The target is a 4-oxalocrotonate tautomerase-like domain-containing protein from Eubacteriales.

Target sequence: MATIIGVTALPLTKEQQQLCAGVAKGVCDAFHLDINVSSMMLLPSLPPECHGPSVTDQITYFIYTAPNKPDEQKRELVKNVHDATVAVTGDRGKGKVIVIIKEHADNNVGVDGVLRLDAKKS

Starting antibody Fv, numbered sequentially along each chain: VH: QVQLVQSGAEVKKPGSSVKVSCKASGGSIRDYSVSWVRQAPGQGLEWMGWISPGWVLTNYAQKFQGRVIITADESSNTAYMELNSLKSEDTAVYYCAKSAVYSDWSSNSPDVRVLDIWGQGTMVTVSS VL: DIVLTQTPLSLPVSLGDQASISCRSSQSLTYSDGTKFLHWYLQKPGQSPKLLIYKASERYSGVPDRFSGSGSGTDFTLKISRVEAEDLGVYFCSQDVPSKPPTFGAGTKLELK

All structures and outcomes here are model predictions, untested by experiment.

## Candidate 1: position 55 and position 108

If heavy-chain W55Y and N108R are tested, they should come out far behind the incumbent, here the starting design. Trp55 in CDR-H2 lies against the target's Cys20, Ala21, Ala24, Ile35 and Met40, and hydrogen-bonds to Asn36 and the Ile35 backbone. Asn108 only grazes the target. Tyrosine may cover that hydrophobic patch poorly, but the variant has no reliable pose, and either mutation could be responsible.

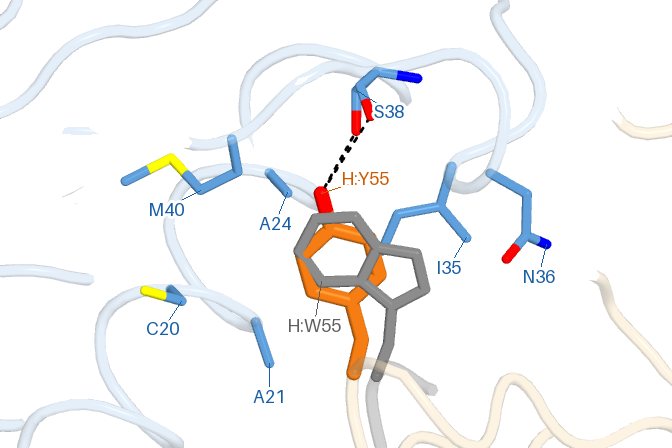
Heavy-chain W55Y near target Ala21, Ile35 and Met40, with the old side chain gray, the new one orange and target residues blue. Throughout, dashed lines are the polar contacts of just the one model drawn; the text follows the consensus of the predictions, so the two can differ.

## Candidate 2: position 33 and position 113

With heavy-chain S33E and R113N in place, the target is predicted to be engaged worse than by the incumbent. Ser33 hydrogen-bonds to target Asn36, whereas glutamate brings a negative charge close to target Asp34. Arg113 forms a salt bridge with that same aspartate, which asparagine hardly reaches. Both mutations probably make Asp34 harder to accommodate.

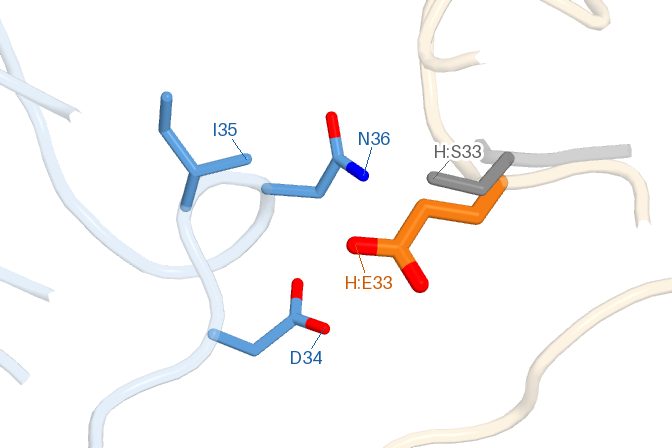
Heavy-chain S33E beside target Asp34, Ile35 and Asn36.

## Candidate 3: position 57 and position 110

The expected outcome of heavy-chain L57A and P110T is a large loss of binding. Leu57 rests on target Ala21 and Lys25, while Pro110 just brushes target His32. No trustworthy pose emerges. Alanine offers less hydrophobic surface, and removing proline may loosen CDR-H3.

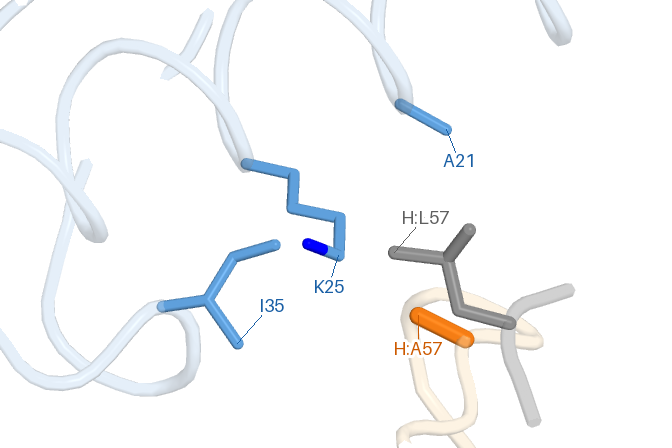
Heavy-chain L57A beside target Ala21, Lys25 and Ile35.

## Candidate 4: position 107 and position 111

Heavy-chain S107N with D111H should finish well behind the incumbent. Ser107 hydrogen-bonds to target Asn68. Asp111 fits against the target's Leu33 and Asp34 and hydrogen-bonds to the backbones of His32 and Asp34. A histidine ring may crowd this close approach, though the variant's placement is too uncertain to tell.

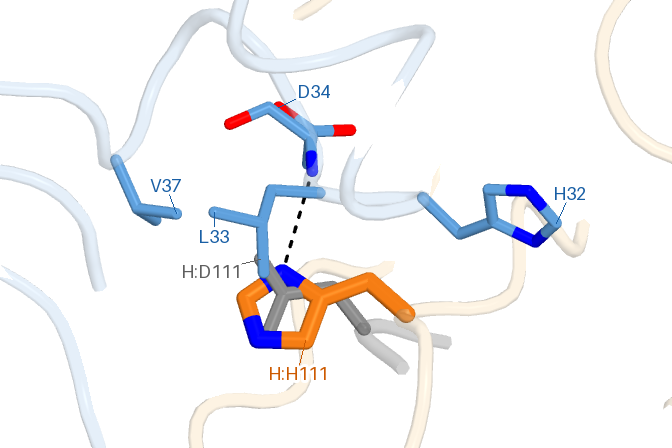
Heavy-chain D111H beside target His32, Leu33 and Asp34.

## Candidate 5: position 32 and position 111

With heavy-chain Y32F and D111S, the modelled antibody engages the target better than the incumbent, and both mutations carry forward. Position 32 skims target Asn36 either way. Ser111 keeps the aspartate's contacts, while heavy-chain Trp55 loses touch with target Cys20. No new contact explains the gain. My inference is that serine preserves the hydrogen bonds without putting a negative charge beside Asp34, but Y32F may contribute too.

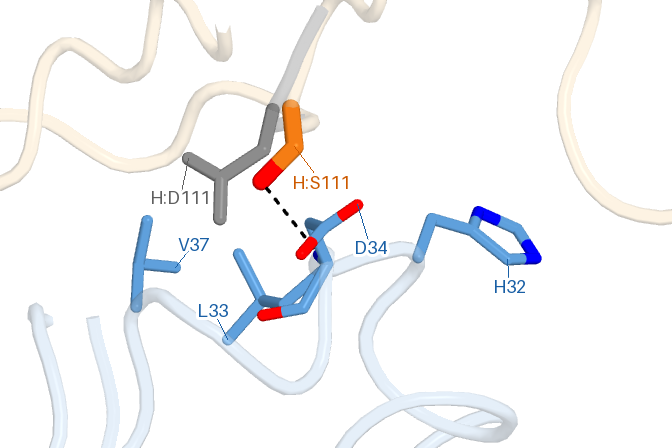
Heavy-chain D111S beside target His32, Leu33 and Asp34.

## Candidate 6: position 103 and position 107

Heavy-chain S103Y and S107D bring a large predicted loss of binding. In the incumbent, Ser103 lightly touches the target's Met1, Leu33 and Val37, and Ser107 now only grazes target Ala66. The variant cannot be placed with confidence. These sparse contacts explain little, although tyrosine may need more room than position 103 offers.

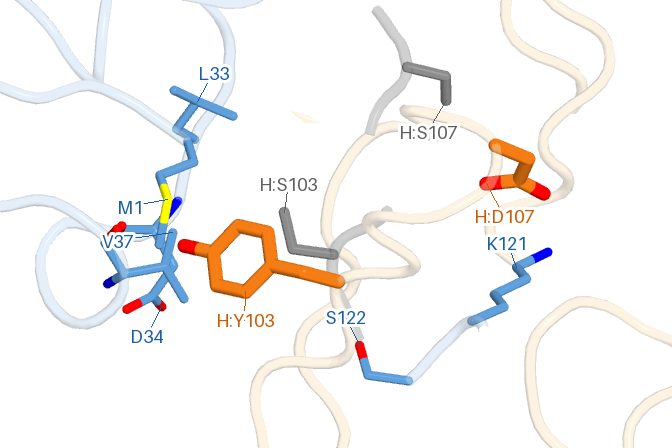
Heavy-chain S103Y and S107D laid onto the incumbent's pose, with target Met1, Leu33 and Val37.

## Candidate 7: position 111 and position 31

If heavy-chain S111G and light-chain Y31F are tested, they should trail the incumbent badly. Glycine removes the side chain that meets target Leu33 and Asp34 and makes the loop more flexible. Phenylalanine lacks the hydroxyl with which light-chain Tyr31 can hydrogen-bond to target His32 and Gln73. Either loss could explain why no dependable pose remains.

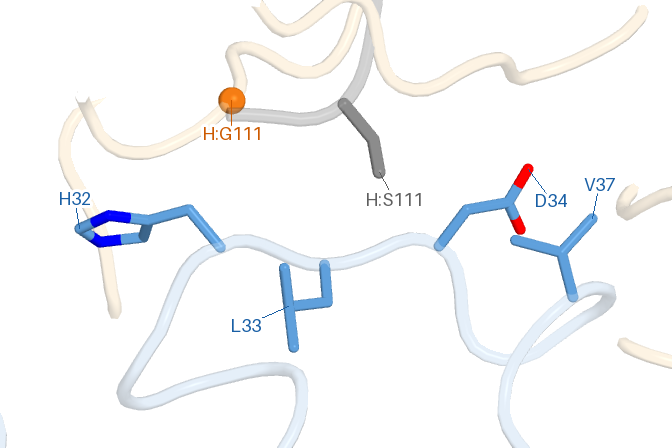
Heavy-chain S111G beside target His32, Leu33 and Asp34.

## Candidate 8: position 52 and position 107

With heavy-chain S52Y and S107D in place, the target should be engaged better, and this becomes the incumbent. Ser52 scarcely reaches the target, but Tyr52 lies across Asp34, Ile35 and Asn36 and hydrogen-bonds to Asp34. Asp107 gains a hydrogen bond to target Asn68.

These gains apparently outweigh the loss of heavy-chain Ser33's bond to Asn36, Trp55's bond to the Ile35 backbone and Val101's contact with Val37. S107D also appears in candidate 6, so its effect probably depends on the accompanying mutation.

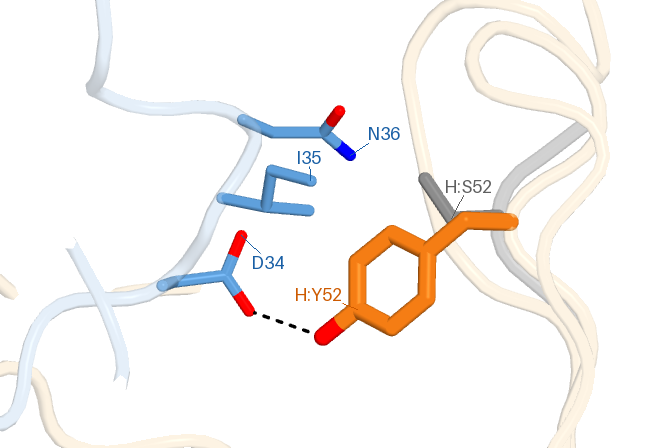
Heavy-chain S52Y beside target Asp34, Ile35 and Asn36.

## Candidate 9: position 31 and position 101

The computed outcome of heavy-chain D31Y and V101N is much weaker binding. Asp31 barely meets target Asn36, whereas Tyr31 bonds to it through its backbone. Asn101 keeps valine's contact with target Asp34 and adds Val37. However, heavy-chain Asp107 loses its bond to target Asn68, and Asn108 comes off target Lys69. Those losses along CDR-H3 may outweigh the local gains.

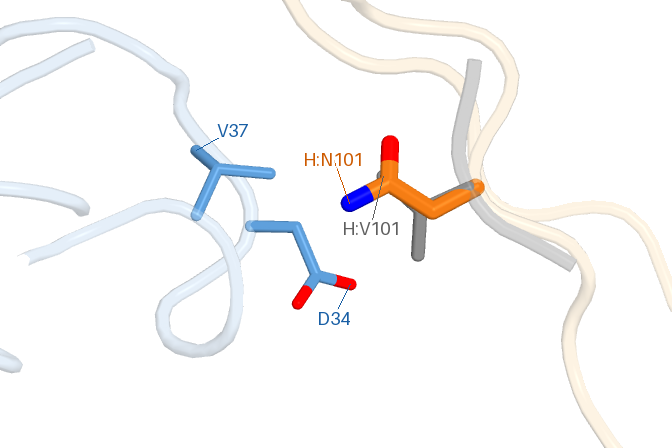
Heavy-chain V101N beside target Asp34 and Val37.

## Candidate 10: position 52 and position 107

Heavy-chain Y52N with D107K is predicted to fall far short of the incumbent, and yields no credible pose. Asparagine lacks the ring and reach that Tyr52 uses on target Asp34 through Asn36. Lysine replaces the aspartate bonded to target Asn68 and puts a positive charge in a region that includes target Lys69. Both could hurt.

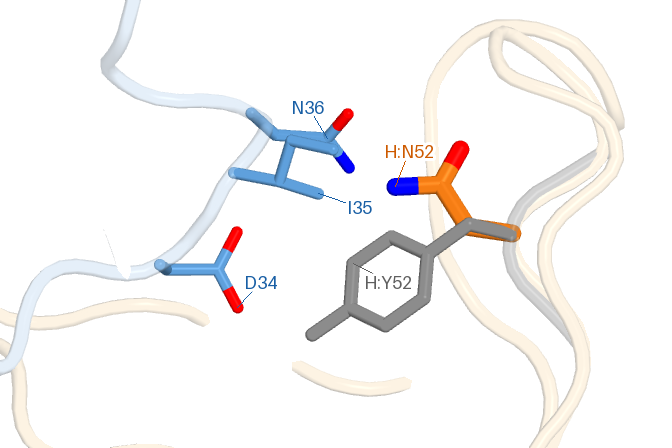
Heavy-chain Y52N laid onto the incumbent's pose, with target Asp34, Ile35 and Asn36.

## Candidate 11: position 110 and position 113

With heavy-chain P110E and R113G, predicted engagement of the target is far worse. Glycine cannot supply Arg113's salt bridge to target Asp34, and glutamate replaces a rigid proline near target His32 with another acid. The pose is unresolved, but the result echoes candidate 2, which also trades away the arginine while adding negative charge.

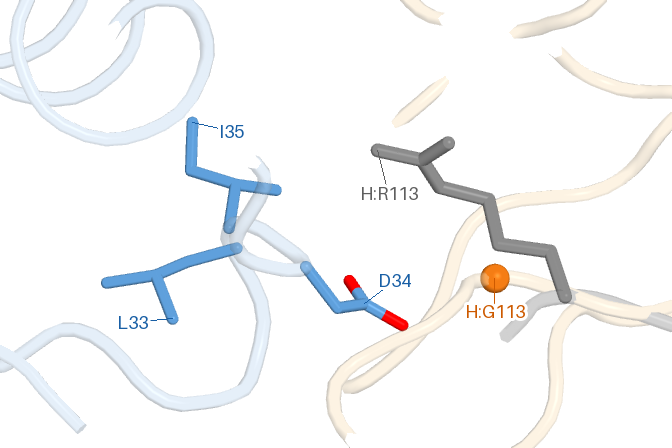
Heavy-chain R113G beside target Leu33, Asp34 and Ile35.

## Candidate 12: position 31 and position 32

Heavy-chain D31A and F32S produce no real change in predicted binding, so the incumbent stays. Both CDR-H1 positions only skim target Asn36, before and after. Neither the charge nor the ring seems to do much at this edge of the interface.

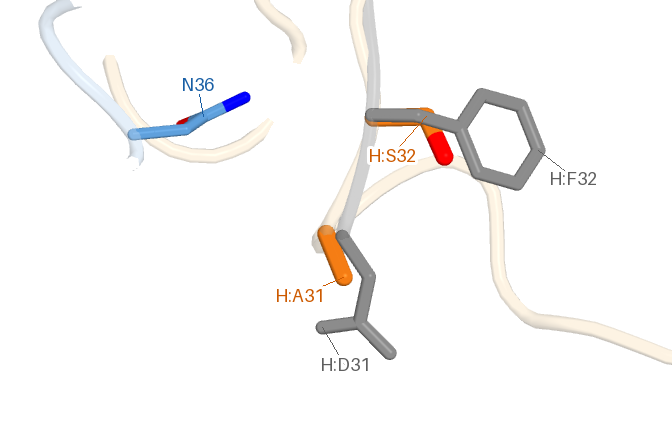
Heavy-chain D31A and F32S near target Asn36.

## Candidate 13: position 32 and position 111

If heavy-chain F32Y and S111R are tested, they should land far behind the incumbent. Position 32 remains peripheral. Arg111 keeps the backbone bond to target His32 but loses serine's contacts with Leu33 and Asp34, and the antibody shifts.

Heavy-chain Asp31, Trp50 and Trp55 pick up target Asn36, Lys25 and Cys20, respectively, while Val101, Asp107 and Asn108 lose Asp34, Asn68 and Lys69. Arginine is probably too bulky here, even though its charge complements Asp34.

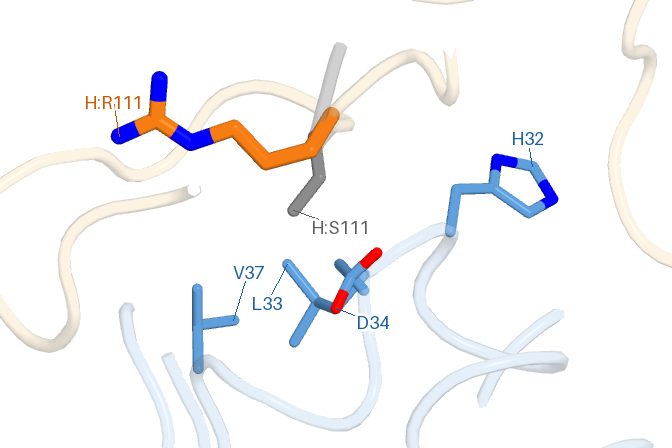
Heavy-chain S111R beside target His32, Leu33 and Asp34.

## Candidate 14: position 52 and position 56

With heavy-chain Y52F and V56P in place, the target is expected to be engaged much worse. Phe52 still covers target Ile35 and Asn36 but loses Asp34, hydrogen bond included. Pro56 sits more closely on target Gln17 than valine does. Heavy-chain Trp55 gains Cys20 and a backbone bond to Gln17, but gives up its bond to Asn36. The missing hydroxyl is a plausible cause, as is proline reshaping CDR-H2.

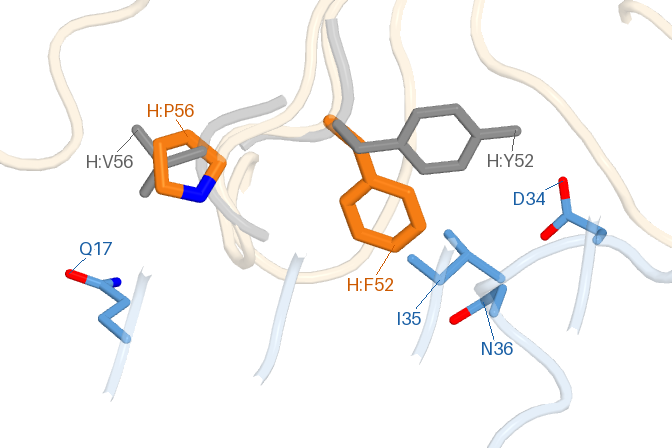
Heavy-chain Y52F and V56P with target Gln17, Asp34, Ile35 and Asn36.

## Candidate 15: position 32 and position 52

The modelled outcome of heavy-chain F32W and Y52G is a large loss of binding, with no convincing pose. Glycine removes the ring and hydroxyl that engage target Asp34 through Asn36. That seems the likelier cause, since Phe32 hardly touches the target, though a bulky tryptophan could also disturb CDR-H1.

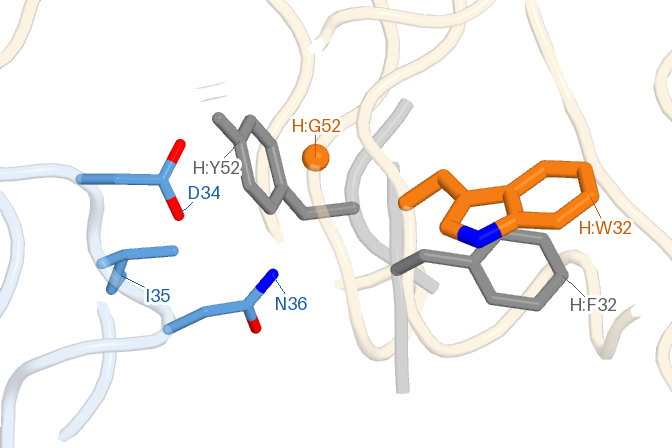
Heavy-chain Y52G and F32W near target Asp34, Ile35 and Asn36.

## What the target wants

Candidate 8 is the best overall, carrying heavy-chain Y32F, S52Y, S107D and D111S. It has a confidently modelled interface and is predicted to bind far better than the starting design.

Final sequence: VH: QVQLVQSGAEVKKPGSSVKVSCKASGGSIRDFSVSWVRQAPGQGLEWMGWIYPGWVLTNYAQKFQGRVIITADESSNTAYMELNSLKSEDTAVYYCAKSAVYSDWSDNSPSVRVLDIWGQGTMVTVSS VL: DIVLTQTPLSLPVSLGDQASISCRSSQSLTYSDGTKFLHWYLQKPGQSPKLLIYKASERYSGVPDRFSGSGSGTDFTLKISRVEAEDLGVYFCSQDVPSKPPTFGAGTKLELK

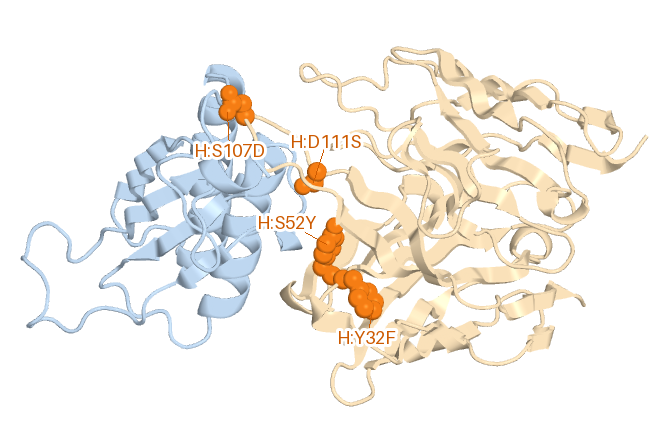
The final complex, with the target pale blue, the antibody pale orange and side chains that differ from the start as orange spheres.

The predictions favor an interface centered on the target's His32 through Asn36. Around Asp34, that means heavy-chain Tyr52 for its ring and hydroxyl, Arg113 for a salt bridge, Val101 for packing, and a small, neutral, polar Ser111 against the backbone. Light-chain Tyr31 and Pro98 hold target His32.

On one flank, the favored design has large hydrophobic side chains, heavy-chain Trp55 and Leu57, on the patch around target Ala21. On the other, heavy-chain Asp107 accepts a hydrogen bond from target Asn68, and Asn108 rests on Lys69 and Pro70. Heavy-chain positions 31 and 32 tolerate small replacements.

The predictions disfavor extra negative charge near target Asp34, bulk or glycine at heavy-chain 111, and removal of Tyr52, Arg113 or Pro110. Because every candidate pairs two mutations, these single-position preferences remain inferences.